Designing an antibody Fv against a DjlA domain protein

The target was a co-chaperone DjlA N-terminal domain-containing protein from Bacteroidota.

Target sequence: MGLFDKVFKSAPSGDEKFTQQESFAAVALAVAGADGSVSTQEWNSIVTYIRRLRIYDNFSGPAFDKLFDKLFSKLKKEGPGALVDAAKDGLGDDLKMTAFACAVDIALADGVLEDDEKDIINQLAEALAVDEKTAISIIEVMIIKNKC

Starting Fv, numbered sequentially along each chain: VH: EVQLQESGPSLVKPSQTLSLTCSVTGDSLFALSRSWIRKFPGNKLEYMGYIFFLDDTDYHPSLKSRISITRDTSKNQHYLQLSSVTTEDTATYYCANGSGDYWGEGTLVTVSA VL: DIVLTQSPATLSVTPGDSVSLSCRASQSIENDLHWYQQKSHESPRLLIKYESELMSGIPSRFSGSGSGTDFTLSINSVETEDFGMYFCQQDFSDPLTFGGGTKLEIK

Predicted complex (target, then binder):
Amino acid sequence: MGLFDKVFKSAPSGDEKFTQQESFAAVALAVAGADGSVSTQEWNSIVTYIRRLRIYDNFSGPAFDKLFDKLFSKLKKEGPGALVDAAKDGLGDDLKMTAFACAVDIALADGVLEDDEKDIINQLAEALAVDEKTAISIIEVMIIKNKC
Amino acid sequence: EVQLQESGPSLVKPSQTLSLTCSVTGDSLFALSRSWIRKFPGNKLEYMGYIFFLDDTDYHPSLKSRISITRDTSKNQHYLQLSSVTTEDTATYYCANGSGDYWGEGTLVTVSA
Amino acid sequence: DIVLTQSPATLSVTPGDSVSLSCRASQSIENDLHWYQQKSHESPRLLIKYESELMSGIPSRFSGSGSGTDFTLSINSVETEDFGMYFCQQDFSDPLTFGGGTKLEIK
Repeated sequence: MGLFDKVFKSAPSGDEKFTQQESFAAVALAVAGADGSVSTQEWNSIVTYIRRLRIYDNFSGPAFDKLFDKLFSKLKKEGPGALVDAAKDGLGDDLKMTAFACAVDIALADGVLEDDEKDIINQLAEALAVDEKTAISIIEVMIIKNKC
Repeated sequence: EVQLQESGPSLVKPSQTLSLTCSVTGDSLFALSRSWIRKFPGNKLEYMGYIFFLDDTDYHPSLKSRISITRDTSKNQHYLQLSSVTTEDTATYYCANGSGDYWGEGTLVTVSA
Repeated sequence: DIVLTQSPATLSVTPGDSVSLSCRASQSIENDLHWYQQKSHESPRLLIKYESELMSGIPSRFSGSGSGTDFTLSINSVETEDFGMYFCQQDFSDPLTFGGGTKLEIK
């Protein structure tokens, strides 16, 4: 009875449910870091979106540092698909299209979509349940937006 | 590989403003916040302050009235201004990222008449 | 401000010795305690973050332990390249602070 309790059950493990704040940032980072690195332009785009989003209004600098330390570590160890998987359940339905649109915009920050970014964007559309017609429309609009 | 480099004057007169620039090159994924640290003669380190990517700052209370940390994201630089310096501000000044993974080489600044 | 008190101030050892460096916080900082090494004429180098997480590329002879207010950096079988200054640093509460340092020197 008392012998088993302390050995096994002391460590909370594997609770990977992301908050809304972690989920949005994870989506952005997964697309930006699709090839294992993030460009300065992509990072600046992520920062611009975080500055504008109301879900971050109560975040302090230290909270952001811890959030991104967690996400960069997961990206490096497990790759961008793992960020997408962790994020899909943390975004409410009303933010899934917002996150997809922002991710496509961020992926275009350096002017072109690389094959790795296209693959992650496809995975993201599936994970966030963005229908094909809507996904194509969002991608086309973001290409127009980033033309110059 | 991320690299940080301090630049600015090595000699400043008392009552002047010390101005330093930190330039960041390479992959900057791990540099979420930007900071300034100084090392006094006698090996004492002081965390002077930092600026987060949303431009919020936090300064050491003893420096609050005379320190300013700013940044220019487009140049991937951040800056230190320390006004009204005295000889007690003589130190080696380092820039670093917030998590402390990357540090500049440091620059010795001497405050002398 | 959270004060970090490091002891001893100087530790003189022979290569091959095992040593422990202490860092005591003036209040609980949970596990938000990090360890840096600084050799002569070099910049500080992060060894351990969050009390016990060894940074990539740091030899396994370095380890960290403790929590709350009492923290220890251990070096098992000191090597000649390990001599220098060691600092603890906390980021639990603003302002961020460093300990006074421990000098590890050859005997």

All structures here were generated by a model, and the effects on binding were predicted from them rather than measured.

The first step was heavy-chain S33→A + F52→W. S33, in CDR-H1, hydrogen-bonded to target D65, while F52, in CDR-H2, lay against target G61 and P62. Predicted binding was weaker, so the starting Fv remained the working design. The variant could not be placed reliably on the target. Alanine lacks serine's hydroxyl and tryptophan needs more room than phenylalanine, so either edit could have been responsible.

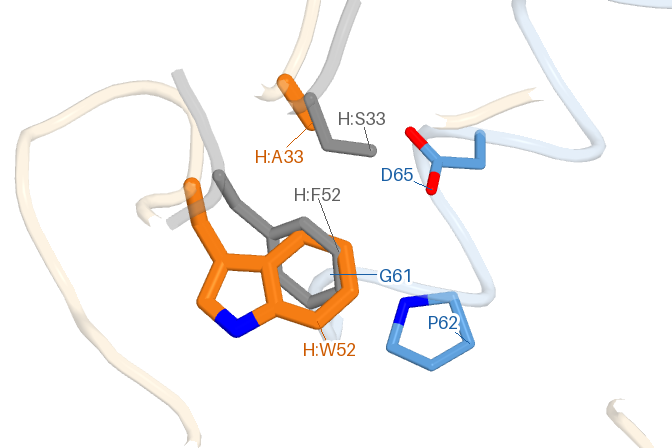
Heavy-chain S33→A + F52→W overlaid on the earlier pose near target G61, P62 and D65, with old side chains gray, new ones orange and target residues blue. Here and below, any dashes link polar atoms that lie close in one sampled model; a bond that most other predictions lack is treated as absent in the text.

Next came heavy-chain L32→D + L54→Y. L32 touched target W43 and F68; L54 touched target I50, R51 and F64 and made a backbone hydrogen bond to R51. The pair was predicted to destabilize the complex greatly and was dropped. No dependable binding geometry emerged. Burying a charge among aromatic rings is usually costly, but the bulkier tyrosine may also have contributed.

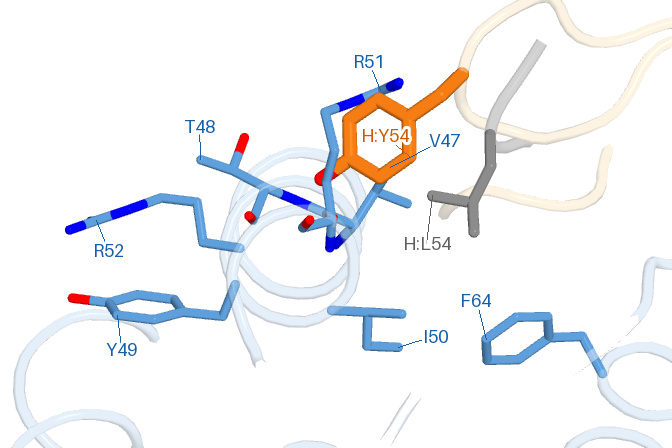
Heavy-chain L54→Y overlaid on the earlier pose, with target V47 through R52 and F64.

Heavy-chain L54→Q changed only the leucine that rested on target I50, R51 and F64. The predicted effect was positive, and the edit entered the working design. Glutamine made no lasting contact, but its neighbors rearranged: heavy-chain D56 formed a salt bridge with target R51, and heavy-chain F53 gained contact with R51 while leaving target F68. Removing the leucine probably let the loop settle differently.

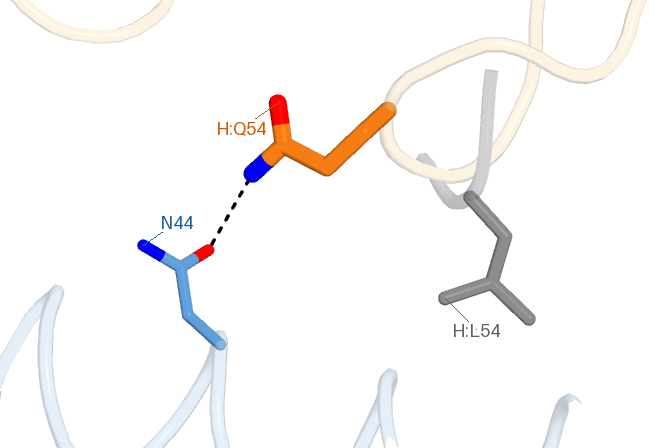
Heavy-chain L54→Q with target N44, the old binder overlaid on the new pose.

The following step combined heavy-chain D56→E + light-chain N31→K. D56 held the salt bridge to target R51, whereas N31, in CDR-L1, had no regular partner. By the model, this variant was far less likely to bind, and neither edit was kept. Its position on the target was uncertain. The longer acid may have disturbed the bridge, or the lysine may have been repelled by target K66, which paired with neighboring light-chain D32 in the starting complex.

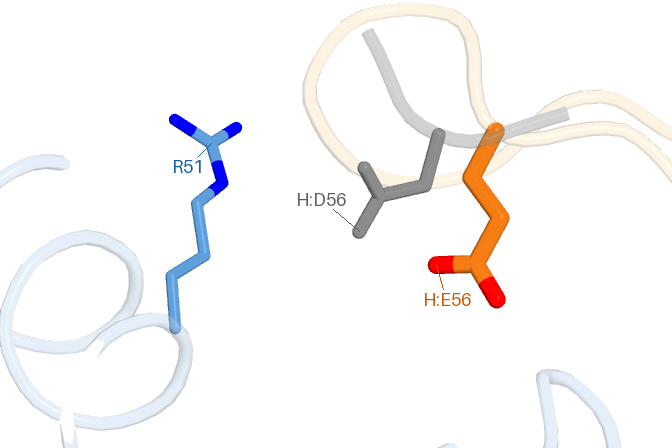
Heavy-chain D56→E beside target R51.

Light-chain L96→Y replaced a CDR-L3 leucine that sat against target P62. It was predicted to weaken binding sharply, so leucine stayed. The model found no convincing arrangement for this complex. A plausible reading is that the space beside the rigid proline could hold a leucine but not a longer ring with a polar tip.

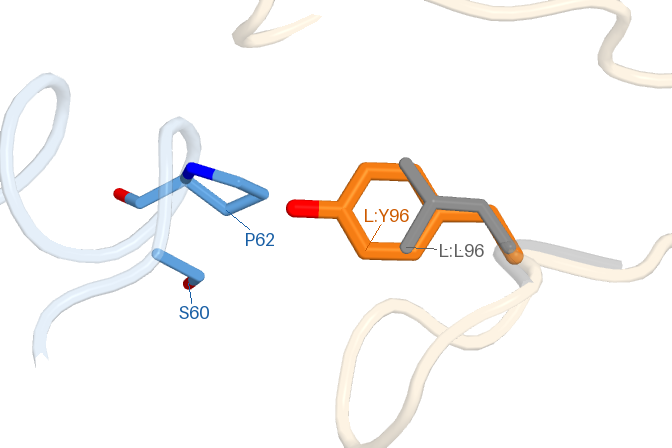
Light-chain L96→Y overlaid on the earlier pose, near target S60 and P62.

In heavy-chain F52→N + G98→K, the phenylalanine had been lying on target G61, and the CDR-H3 glycine had just grazed target D65. Predicted binding was much weaker, and the pair was discarded. There was no trustworthy structure from which to read new contacts. Lost aromatic packing and crowding at the former glycine were both possible causes.

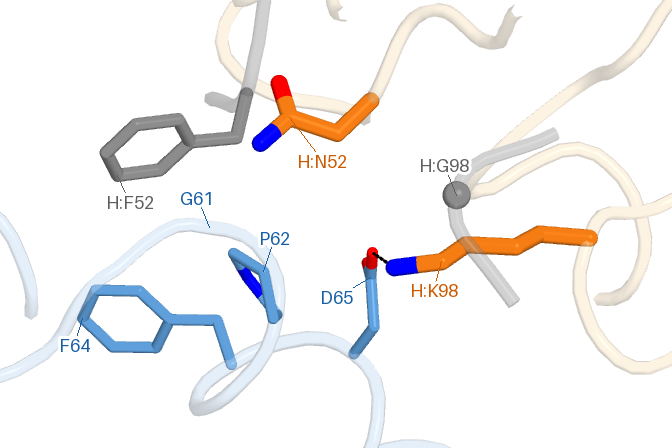
Heavy-chain F52→N + G98→K with target G61, P62, F64 and D65.

Heavy-chain G98→H altered that glycine alone, at its glancing contact with target D65. The predicted effect was strongly negative, leaving the working design as it was. Although the variant had no well-defined placement, the loss could this time be assigned to one position. Glycine fits tight spaces and allows unusual backbone angles, and the loop may have needed either property.

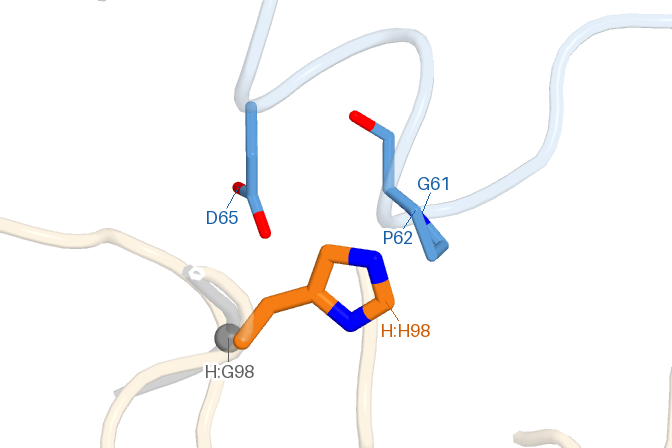
Heavy-chain G98→H overlaid on the earlier pose, near target G61, P62 and D65.

One residue along, heavy-chain S99→I replaced a serine that only brushed target D65 and D69. This edit was predicted to stabilize the complex and was carried forward. Isoleucine packed against both aspartates, and polar contacts appeared elsewhere: heavy-chain Q54 hydrogen-bonded to target R51, light-chain N31 hydrogen-bonded to target K66, and light-chain K49 formed a salt bridge with target D69. Heavy-chain F53 lost touch with target R51. The larger side chain may have filled a gap and helped seat the light chain.

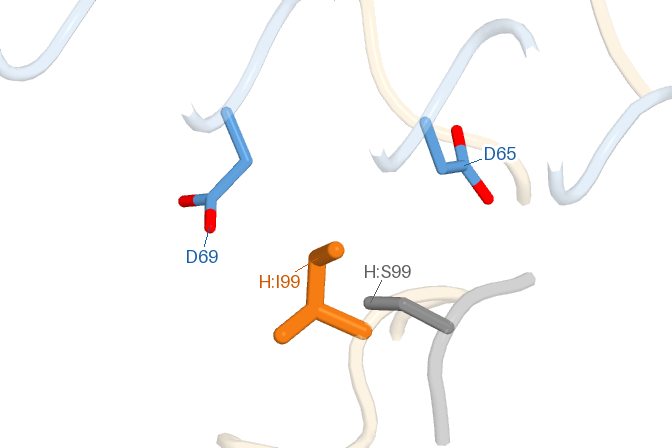
Heavy-chain S99→I beside target D65 and D69.

Heavy-chain L32→F returned to CDR-H1, where the leucine by now leaned on target D65. Predicted binding was stronger, and phenylalanine joined the working design. Its ring reached target W43, V47, F64 and F68, while its backbone hydrogen-bonded to D65. Heavy-chain F52 and F53 gained contacts with target F64 and R51, respectively, although heavy-chain Q54 and D56 lost their polar links to R51. Filling the hydrophobic patch between the target's helices apparently outweighed those losses.

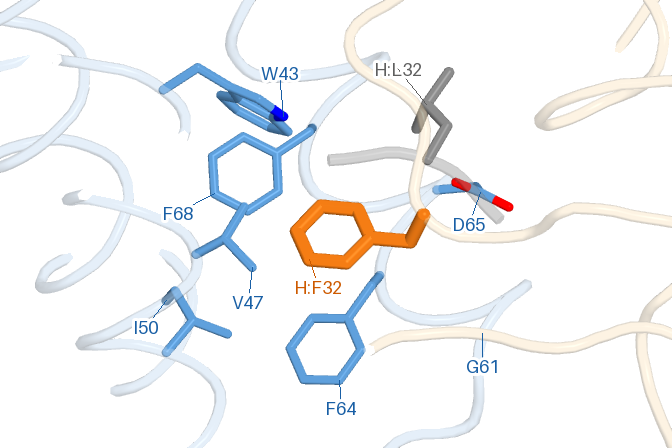
Heavy-chain L32→F among target W43, V47, F64, D65 and F68, the old binder overlaid on the new pose.

The same loop then received heavy-chain L29→I + S33→T. L29 had no persistent contact at this stage, and S33 hydrogen-bonded to target D65 through both backbone and side chain. The variant was more likely to bind, by the model, and both edits were retained. Threonine preserved those bonds and added packing against target G61, P62 and D65, while heavy-chain Y50 gained a hydrogen bond to the backbone of G61. I29 still had no steady partner. Threonine's extra methyl group offered a visible explanation, but the edits were never tested apart, so neither could be given the credit.

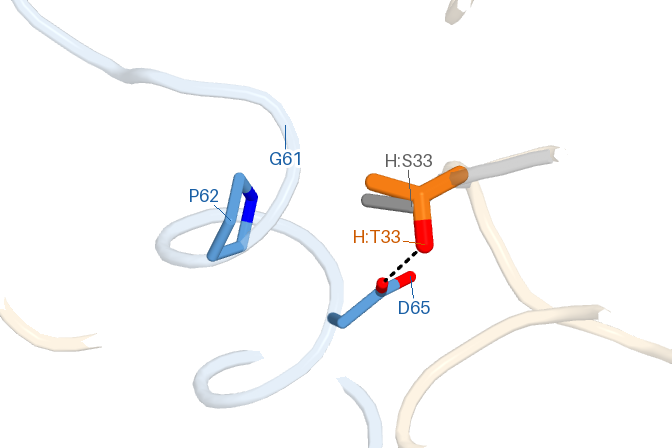
Heavy-chain S33→T with target G61, P62 and D65.

Light-chain N31→D put an acid in place of the amide that hydrogen-bonded to target K66. Predicted binding was about the same, and asparagine was kept. The hydrogen bond became a salt bridge. Charged groups pay more to shed their surrounding water, and light-chain D32 already paired with this lysine, so another acid may have had little to add.

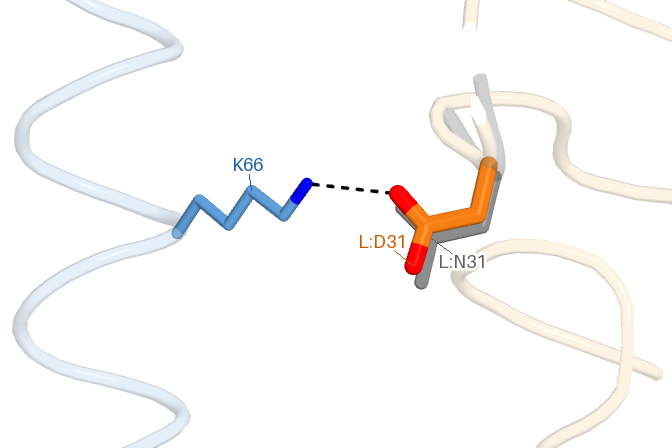
Light-chain N31→D beside target K66.

Heavy-chain G98→R revisited the glycine that skimmed target D65. The edit was predicted to destabilize the complex severely and was rejected. Arginine did pack against D65, but heavy-chain S28 and F30 lost their contacts with target T40, and heavy-chain Y50 lost its bond to target G61. Making room for a large side chain seemed to displace other parts of the interface, an interpretation that also fitted the histidine and lysine variants.

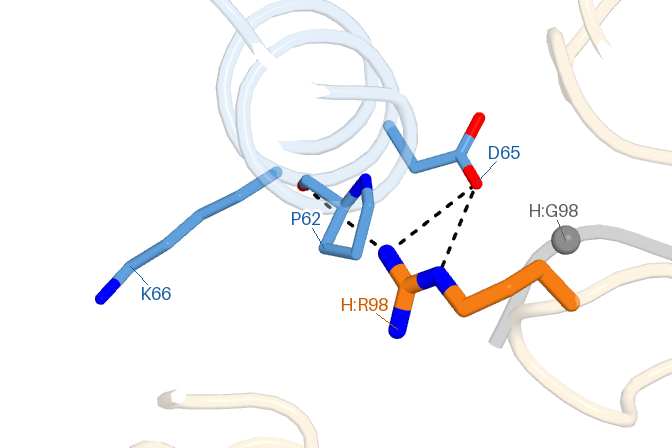
Heavy-chain G98→R with target P62, D65 and K66.

Heavy-chain S28→T added a methyl group to a CDR-H1 serine that hydrogen-bonded to target T40. The predicted effect was roughly neutral, so the working design did not change. Threonine maintained the bond, while heavy-chain F30 slipped off T40. The hydroxyl shared by serine and threonine was probably enough for this site.

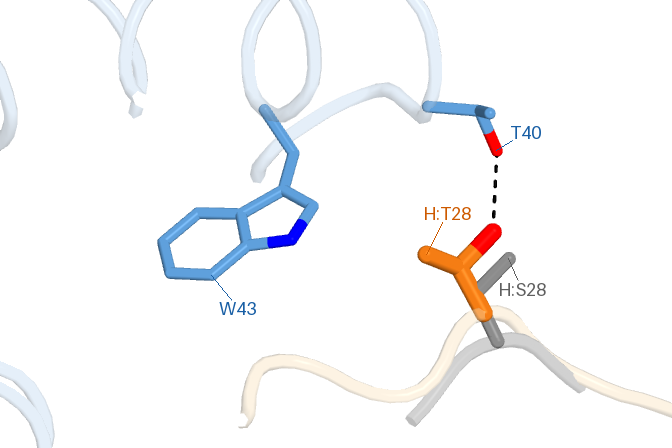
Heavy-chain S28→T near target T40 and W43.

With heavy-chain Q54→E, the residue replaced was by then in only faint contact with target R51. The variant was about as likely to bind, by the model, and glutamine stayed. Glutamate formed a salt bridge with R51, but heavy-chain Y50 lost its hydrogen bond to target G61. The two changes may have cancelled, or the bridge may simply have been worth little.

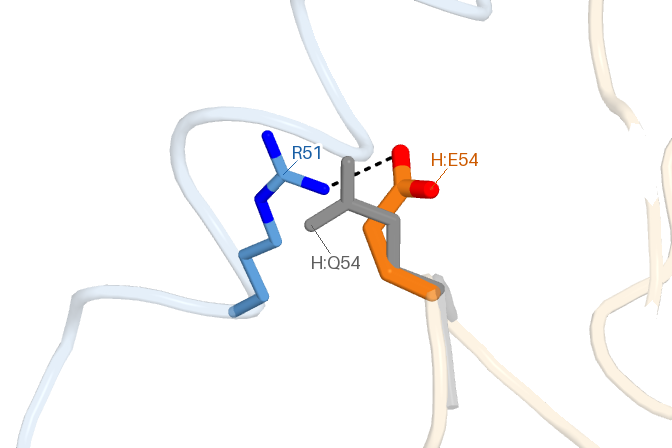
Heavy-chain Q54→E beside target R51.

Light-chain Y50→F removed the hydroxyl from a CDR-L2 ring resting on target K66 and D69. Predicted binding hardly changed, and the edit was not adopted. Phenylalanine covered the same residues, suggesting that the ring mattered more than the hydroxyl. Nearby contacts shifted in both directions. Heavy-chain I99, whose packing had loosened since its introduction, met target D65, K66 and D69, while light-chain N31 released target K66 and light-chain D91 left target P62.

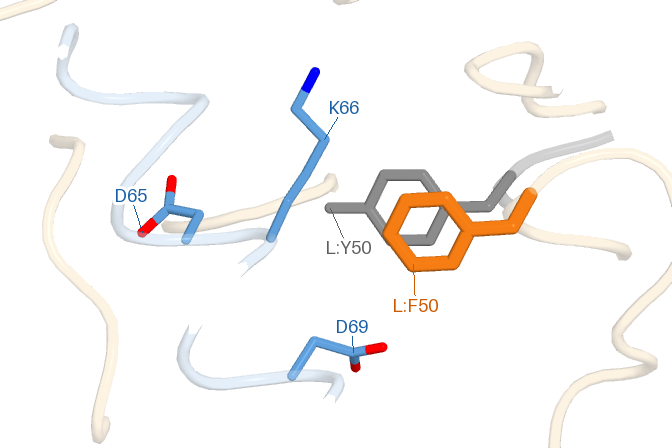
Light-chain Y50→F with target D65, K66 and D69.

Heavy-chain F32→I replaced the residue that nestled among target W43, V47, F64 and F68 and bonded through its backbone to target D65. It was predicted to weaken binding, so phenylalanine remained. Isoleucine touched target W43, F64, D65 and F68 but missed V47 and lacked the backbone bond. Heavy-chain S28 and F30 also parted from target T40, and heavy-chain T33 from target P62, although light-chain Y50 gained a hydrogen bond to the backbone of target K66. As with leucine, hydrophobicity alone seemed a poorer match for this patch than a broad aromatic ring.

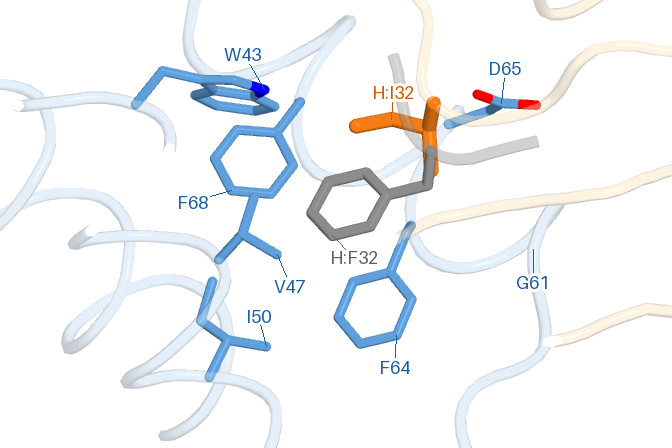
Heavy-chain F32→I among target W43, V47, F64, D65 and F68.

Heavy-chain Q54→G removed a side chain that only just reached target R51. The predicted stability of the complex was essentially unchanged, and the working design kept glutamine. Glycine remained in marginal contact with R51, and heavy-chain Y50 lost its bond to target G61. Since glutamine, glutamate and glycine fared alike, the earlier gain here probably came from losing leucine rather than from anything glutamine supplied.

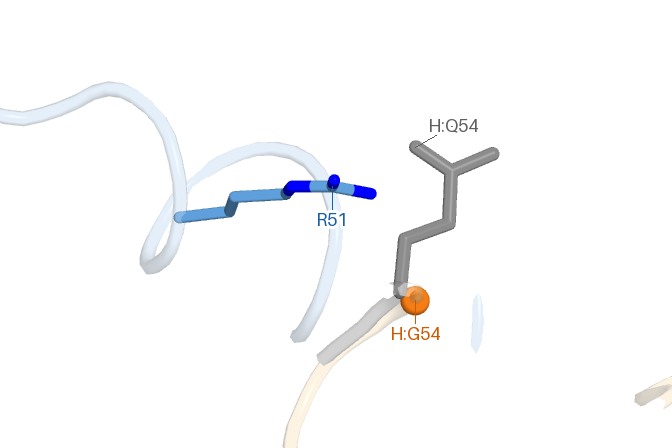
Heavy-chain Q54→G beside target R51.

The best design overall carried heavy-chain L29→I + L32→F + S33→T + L54→Q + S99→I, with the light chain unchanged. Its predicted binding was far stronger than that of the starting Fv, and its interface was modelled with confidence.

Final sequence: VH: EVQLQESGPSLVKPSQTLSLTCSVTGDSIFAFTRSWIRKFPGNKLEYMGYIFFQDDTDYHPSLKSRISITRDTSKNQHYLQLSSVTTEDTATYYCANGIGDYWGEGTLVTVSA VL: DIVLTQSPATLSVTPGDSVSLSCRASQSIENDLHWYQQKSHESPRLLIKYESELMSGIPSRFSGSGSGTDFTLSINSVETEDFGMYFCQQDFSDPLTFGGGTKLEIK

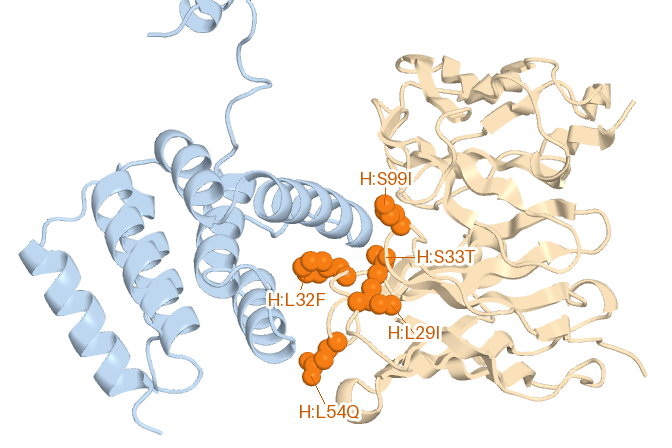
The whole final complex, with the target pale blue, the binder pale orange and the side chains that differ from the start as orange spheres.

Taken together, the predictions favored aromatic rings over the target's hydrophobic helical face. Heavy-chain F32 covered target W43, V47, F64 and F68, and was preferred to leucine or isoleucine. Around it, heavy-chain F30 met target V38, T40, W43 and F72, heavy-chain F53 met target V47, I50, R51 and F64, and heavy-chain Y50 and F52 lay over the target's S60 to P62 stretch. Small hydroxyl-bearing residues at heavy-chain 28 and 33 supplied hydrogen bonds to target T40 and D65. The model also preferred isoleucine to serine at heavy-chain 99, and a polar residue or glycine to leucine at heavy-chain 54.

At the charged part of the site, the favored design paired light-chain N31 and D32 with target K66 and light-chain K49 with target D69, with either tyrosine or phenylalanine serving at light-chain 50. Extra salt bridges to target K66 or R51 brought no predicted gain. The predictions argued most clearly against a large side chain in place of heavy-chain G98 and against tyrosine in place of light-chain L96. They also cast doubt on aspartate at heavy-chain 32, loss of the hydroxyl at heavy-chain 33, replacement of heavy-chain F52, tyrosine at heavy-chain 54, glutamate at heavy-chain 56 and lysine at light-chain 31, although each of these was tried only alongside another edit.